Substitutions in an antibody against a molybdopterin synthase sulfur carrier subunit

The target, the molybdopterin synthase sulfur carrier subunit from Gammaproteobacteria: MVFELFASLEGLAGTRTCEIDAGGDICTVGDALALLAREHPKLASALERCACASGDAIVRRADPLPADRRIAVLPPVAGG

The starting antibody Fv: VH: QVQLVESGGGLVQPGGSLRLSCAASGFTFSSYSMSWVRQAPGKGLEWVSAILPVGDFTYYADSVKGRFTISRDNSKNTLYLQMNSLRAEDTAVYYCARGQGPYSPFGGLKVWGQGTLVTVSS VL: QSALTQPASVSGSPGQSITISCTGTSSDVGRLRFVSWYQQHPGKAPKLMIYGASNRPSGVSNRFSGSKSGNTASLTISGLQAGDEADYYCSSLNYKTVTVVFGTGTKVEIK

The site includes strand residues Glu4, Phe6, Ala53 and Leu74, helical Glu10 and Arg49, and loops carrying Arg16, Gly55 to Ile58, and Pro75 to Gly80. Unprefixed residues belong to the target, while H: and L: mark the antibody's heavy and light chains, each numbered sequentially. Every structure and binding effect here is computed rather than measured. Each mutant is compared with the parent, the best design so far.

Problem. What follows from H:Phe57 to Ile with L:Phe34 to Lys?

Solution. The pair is predicted to be harmful. In the parent, H:Phe57 in CDR-H2 lies against Arg49, Cys50, Ala51 and Pro76, and L:Phe34 in CDR-L1 against Ala53 and Asp56. Both rings are lost, but the mutant cannot be placed reliably on the target, so neither substitution can be singled out.

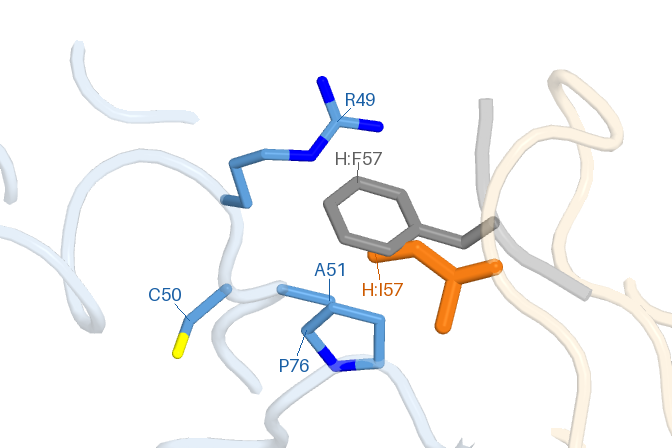
H:Phe57 to Ile beside Arg49, Cys50, Ala51 and Pro76, with the old side chain gray, the new one orange and target residues blue. Throughout, dashed lines are the polar contacts of just the one model drawn; the discussion ignores those that don't recur across predictions.

Problem. How does H:Phe57 to Tyr fare with L:Leu93 to Phe?

Solution. A harmful effect is predicted. Tyrosine adds a hydroxyl to the ring near Ala51, and phenylalanine enlarges the CDR-L3 residue touching Phe6. Crowding is possible, but the mutant's position is too uncertain to tell.

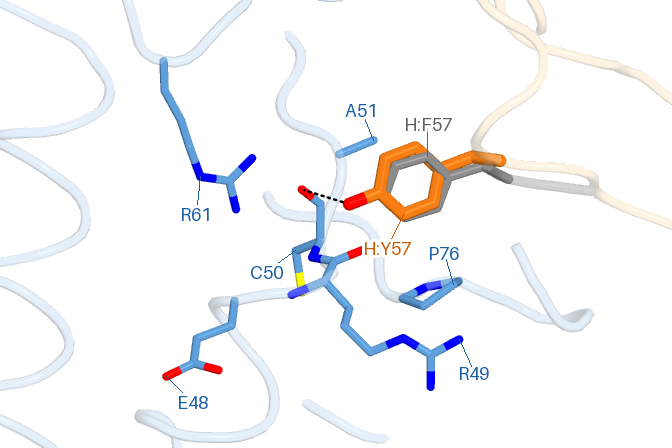
H:Phe57 to Tyr near Arg49, Ala51, Arg61 and Pro76.

Problem. What about H:Thr58 to Arg with L:Tyr95 to Gln?

Solution. These are predicted to be harmless, with no real gain, and the parent stays. H:Arg58 only grazes Val77, as threonine did. In CDR-L3, L:Gln95 keeps tyrosine's contact with Phe6, gives up Arg16, and hydrogen-bonds to the backbones of Leu5 and Ala7. The new bonds may offset lost packing, including that of H:Phe57 on Arg49.

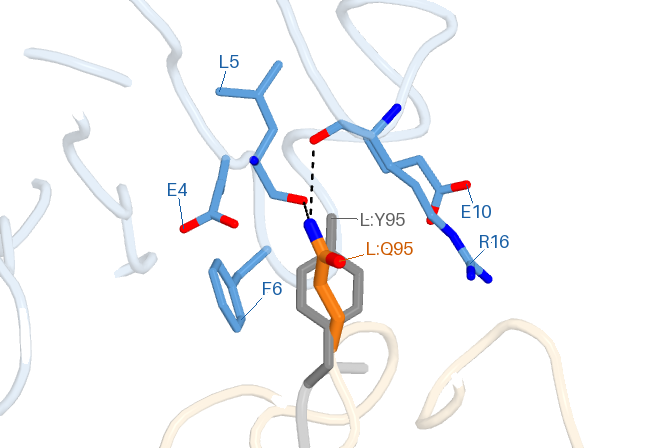
L:Tyr95 to Gln among Glu4, Leu5, Phe6, Glu10 and Arg16.

Problem. What is the effect of L:Arg33 to Asp with L:Gly52 to His?

Solution. The combination is predicted to be harmful. L:Arg33 forms salt bridges with Glu4 and Asp56 and bonds to the Gly55 backbone, while L:Gly52 in CDR-L2 just brushes Asp56. No dependable model of the complex emerges, though aspartate would plausibly be repelled by these acids.

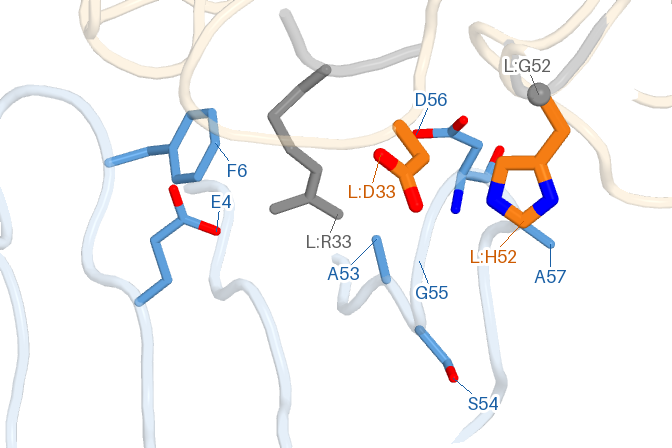
L:Arg33 to Asp and L:Gly52 to His near Glu4, Gly55 and Asp56, with the mutant laid onto the parent's pose.

Problem. How do L:Tyr95 to Leu and L:Thr97 to Val compare with the parent?

Solution. They are predicted to be harmful. L:Tyr95 rests on Phe6 and Arg16, whereas L:Thr97 hardly reaches Val77. Both substitutions remove a hydroxyl from CDR-L3, and leucine lacks the polar tip that glutamine offered. That may matter, but the new contacts are unresolved.

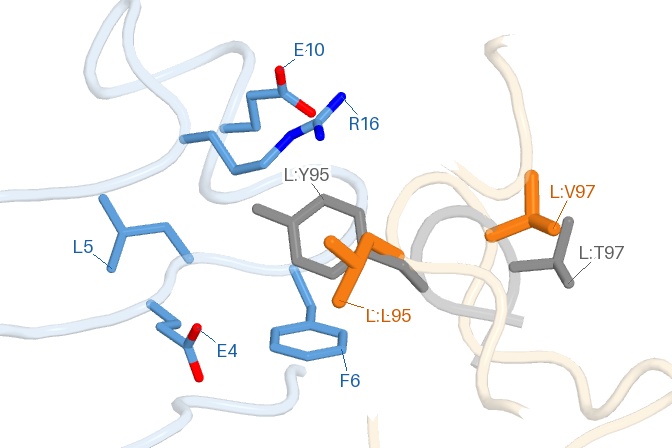
L:Tyr95 to Leu and L:Thr97 to Val, with Glu4, Leu5, Phe6, Glu10 and Arg16.

Problem. What comes of L:Arg33 to Glu with L:Val98 to Phe?

Solution. This mutant is predicted to be harmful, and it finds no convincing placement. An acid again replaces the arginine facing Glu4 and Asp56, suggesting repulsion. Phenylalanine could also be too large where L:Val98 in CDR-L3 meets Val77.

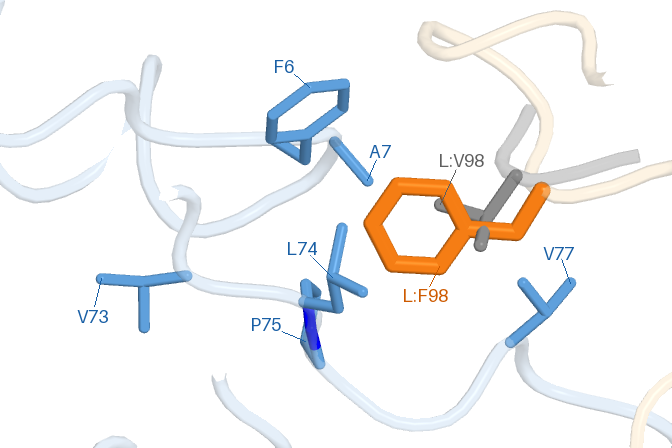
L:Val98 to Phe near Phe6, Leu74, Pro75 and Val77.

Problem. What happens with H:Pro105 to Trp and L:Arg33 to Ser?

Solution. The prediction is a harmless exchange, and the parent is kept. In CDR-H3, H:Trp105 retains proline's contact with Ile58, reaches Leu74 and forms a backbone hydrogen bond with Asp56. L:Ser33 makes no lasting contact. The salt bridges are therefore dispensable in this pairing, perhaps because the heavy chain compensates.

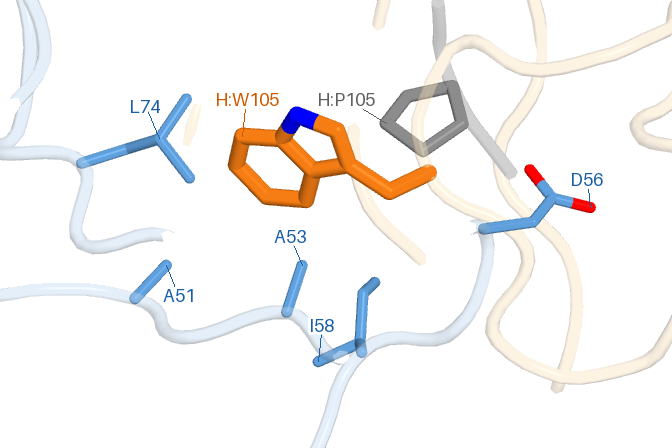
H:Pro105 to Trp near Asp56, Ile58 and Leu74, with the parent laid onto the mutant's pose.

Problem. What results from H:Phe57 to Ile with L:Val35 to Pro?

Solution. Together they are predicted to be harmful, leaving no trustworthy pose. L:Val35 scarcely touches Asp56, but proline restricts the backbone and could distort CDR-L1. Isoleucine also removes the ring beside Arg49, so the cause remains open.

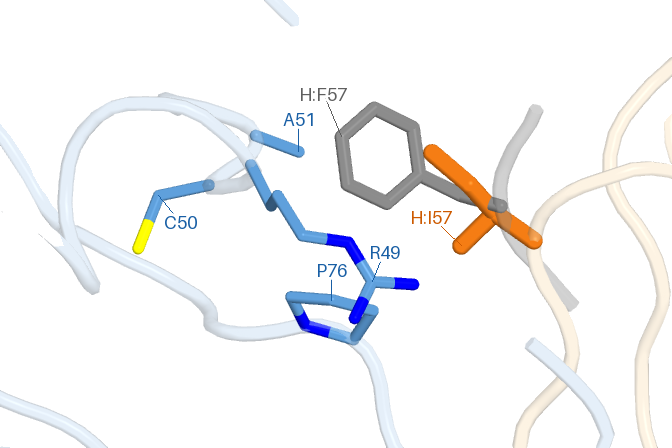
H:Phe57 to Ile with Arg49, Cys50, Ala51 and Pro76.

Problem. How does H:Gly99 to Pro perform with L:Tyr95 to Arg?

Solution. The pair is predicted to be helpful and becomes the parent. L:Arg95 keeps contact with Phe6 and Arg16, bonds to the Leu5 and Ala7 backbones as glutamine did, and adds a salt bridge to Glu4. A long, polar-tipped side chain seems to suit this spot despite the like charge of Arg16. Neither residue at H:99 holds a contact, though proline might contribute by stiffening CDR-H3.

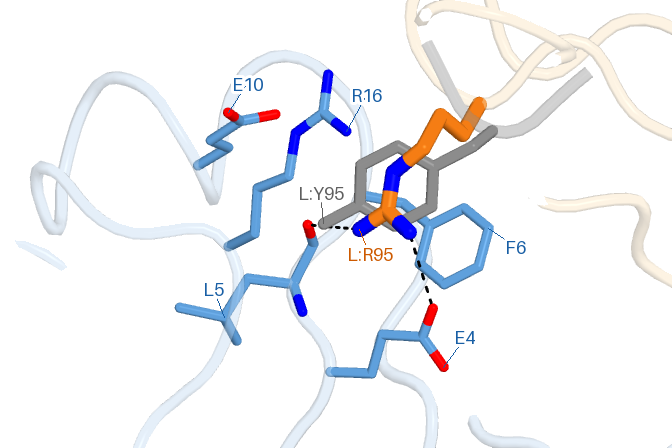
L:Tyr95 to Arg beside Glu4, Leu5, Phe6, Glu10 and Arg16.

Problem. What do H:Ser104 to Leu and H:Pro105 to Leu do?

Solution. Both are carried forward, since together they are predicted to be helpful. Previously H:Ser104 made a backbone bond with Asp56, and H:Pro105 only skimmed Ile58. Now H:Leu104 lies against Asp56 and Ala57, while H:Leu105 covers Ala53 and Ile58 and takes over the backbone bond. H:Tyr103 also regains a backbone bond with Ile58. Fuller nonpolar coverage probably explains the gain.

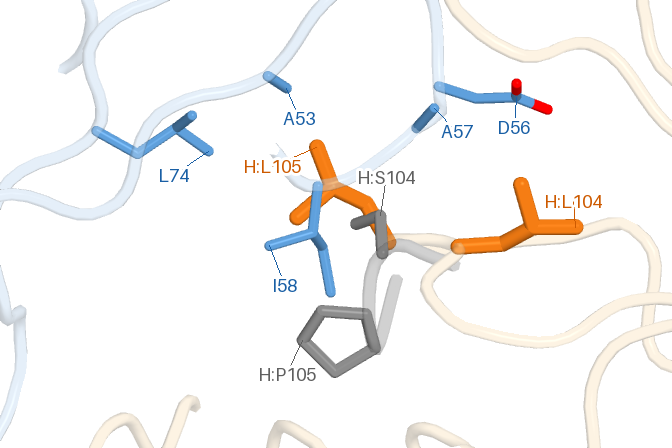
H:Ser104 to Leu and H:Pro105 to Leu with Ala53, Asp56, Ala57, Ile58 and Leu74.

Problem. What is expected of H:Tyr103 to Ala with H:Leu104 to Gln?

Solution. They are predicted to be harmful. H:Ala103 preserves the backbone bond with Ile58, but H:Gln104 touches only Asp56, losing Ala57. A polar amide may cover this loop less well than leucine, although removing the tyrosine ring could also cost something.

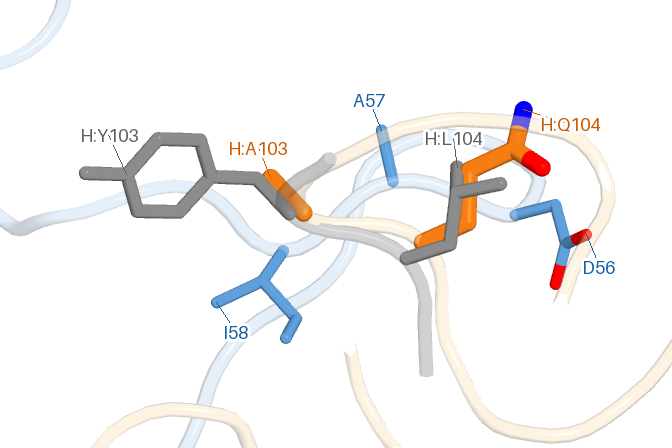
H:Tyr103 to Ala and H:Leu104 to Gln beside Asp56, Ala57 and Ile58.

Problem. Where does H:Tyr103 to Met with L:Arg33 to Gln lead?

Solution. Predicted to be harmless but no better, this mutant is set aside. H:Met103 keeps the backbone bond and adds packing on Ile58. L:Gln33 loses the Glu4 salt bridge and Gly55 bond, while the backbone of H:105 to H:107 gains hydrogen bonds to Asp56. As with serine, gains in CDR-H3 may balance a neutral residue at L:33.

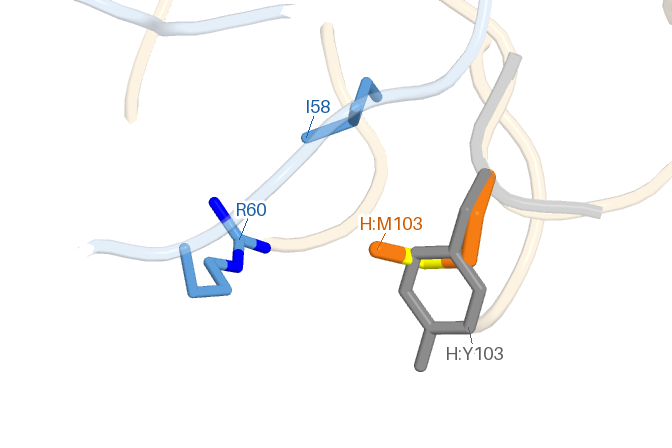
H:Tyr103 to Met near Ile58 and Arg60.

Problem. What follows from L:Phe34 to Val with L:Val98 to Lys?

Solution. The pair is predicted to be very harmful. In this parent, L:Phe34 covers Gly55 and Asp56, and L:Val98 touches Phe6 and Val77. The mutant's pose is unreliable, but valine may fall short of the loop, and lysine would bring a charge into nonpolar surroundings.

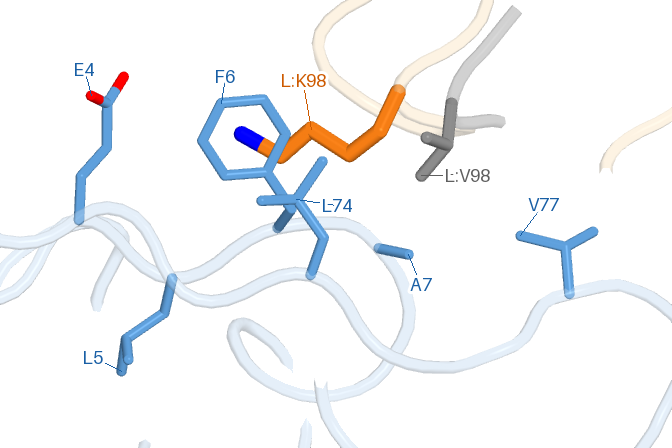
L:Val98 to Lys near Phe6, Leu74 and Val77, with the mutant laid onto the parent's pose.

Problem. How does H:Leu105 to Gly fare with L:Phe34 to Tyr?

Solution. The effect is predicted to be harmful. Glycine gives up leucine's packing on Ala53 and Ile58, and H:Tyr103 loses its backbone bond with Ile58. H:Leu104 takes over the Ala53 contact and the Asp56 backbone bond, apparently without making up the loss. L:Tyr34 keeps Asp56 but not Gly55, so it may share the cost.

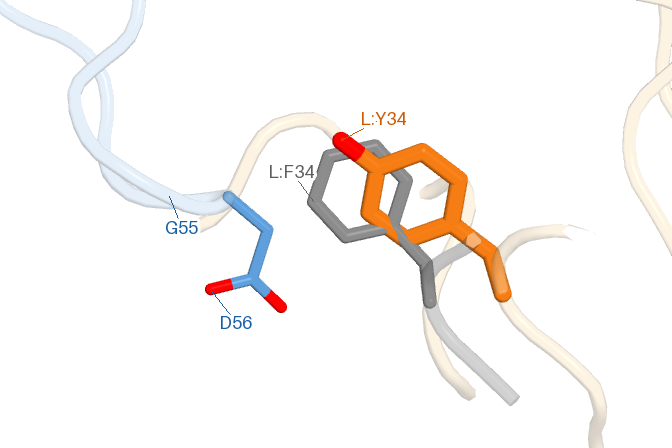
L:Phe34 to Tyr beside Gly55 and Asp56.

Problem. What happens with H:Phe57 to Ile and L:Arg31 to Glu?

Solution. This pair is predicted to be helpful and gives a new parent. H:Ile57 keeps Ala51 and trades Arg49 and Cys50 for Pro76. Nearby, H:Thr58 and H:Tyr59 gain hydrogen bonds to the backbones of Val77 and Leu74, so the smaller residue may let CDR-H2 settle closer. Its earlier failures may reflect different partners or a different parent. L:Arg31 had no stable contact by now, and L:Glu31 sits near the like-charged Glu4, which does not explain a gain.

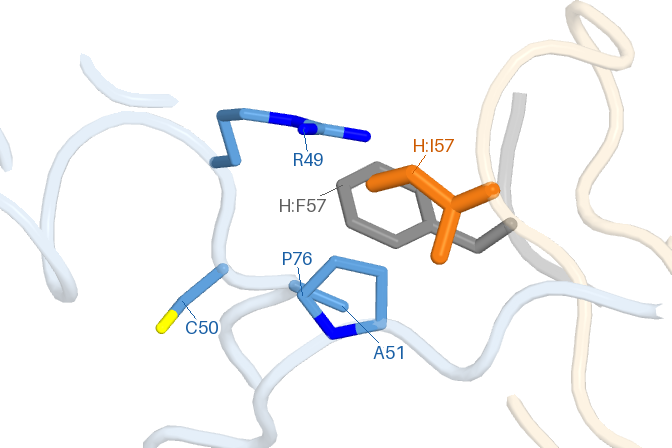
H:Phe57 to Ile alongside Arg49, Cys50, Ala51 and Pro76.

Problem. What is the effect of L:Val29 to Asp with L:Phe34 to Leu?

Solution. The substitutions are predicted to be helpful, and both are kept. Where valine made no steady contact, L:Asp29 in CDR-L1 forms a salt bridge with Arg16. L:Leu34 rests on Asp56 as phenylalanine did, while H:Tyr59 gains packing on Leu74 and L:Val98 on Phe6. The new charge pair is a plausible cause, though it is never tested alone.

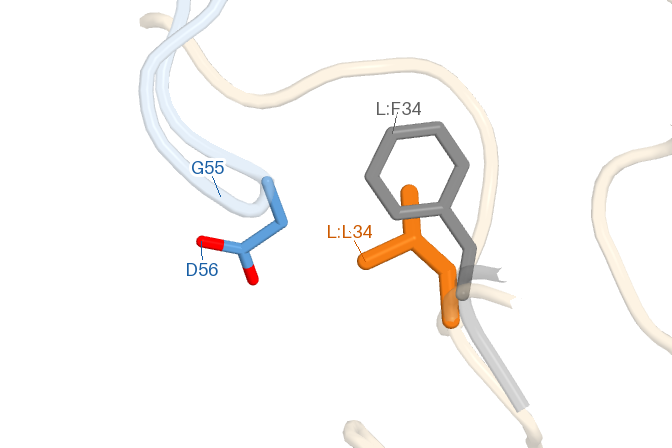
L:Phe34 to Leu with Gly55 and Asp56.

This mutant is the best overall: VH: QVQLVESGGGLVQPGGSLRLSCAASGFTFSSYSMSWVRQAPGKGLEWVSAILPVGDITYYADSVKGRFTISRDNSKNTLYLQMNSLRAEDTAVYYCARPQGPYLLFGGLKVWGQGTLVTVSS VL: QSALTQPASVSGSPGQSITISCTGTSSDDGELRLVSWYQQHPGKAPKLMIYGASNRPSGVSNRFSGSKSGNTASLTISGLQAGDEADYYCSSLNRKTVTVVFGTGTKVEIK

It carries H:Ile57, H:Pro99, H:Leu104, H:Leu105, L:Asp29, L:Glu31, L:Leu34 and L:Arg95. It is predicted to bind far better than the starting antibody, with moderate confidence in the modelled interface.

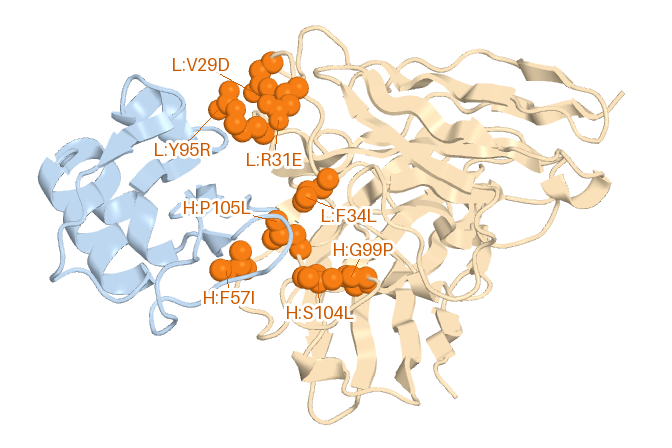
The final complex, with the target pale blue, the antibody pale orange and side chains that differ from the start as orange spheres.

Since substitutions always come in pairs, single-position preferences are inferences. The predictions favor leucines at H:104 and H:105 covering Ala53, Asp56, Ala57 and Ile58, supported by backbone bonds from H:103 and H:105. They favor isoleucine at H:57 in this setting, with H:Thr58 and H:Tyr59 bonding to the backbone between Leu74 and Val77. Around Phe6, they favor modest nonpolar residues at L:93 and L:98, and arginine at L:95 reaching the Leu5 backbone and, in the final model, Glu10. Aspartate at L:29 complements Arg16, arginine at L:33 complements Glu4, and leucine or phenylalanine at L:34 covers Asp56.

The predictions argue against an acid at L:33, although neutral residues there pass alongside CDR-H3 substitutions. They also discourage bulk or charge at L:98, lysine, valine or tyrosine at L:34, and stripping away the nonpolar side chains at H:104 and H:105.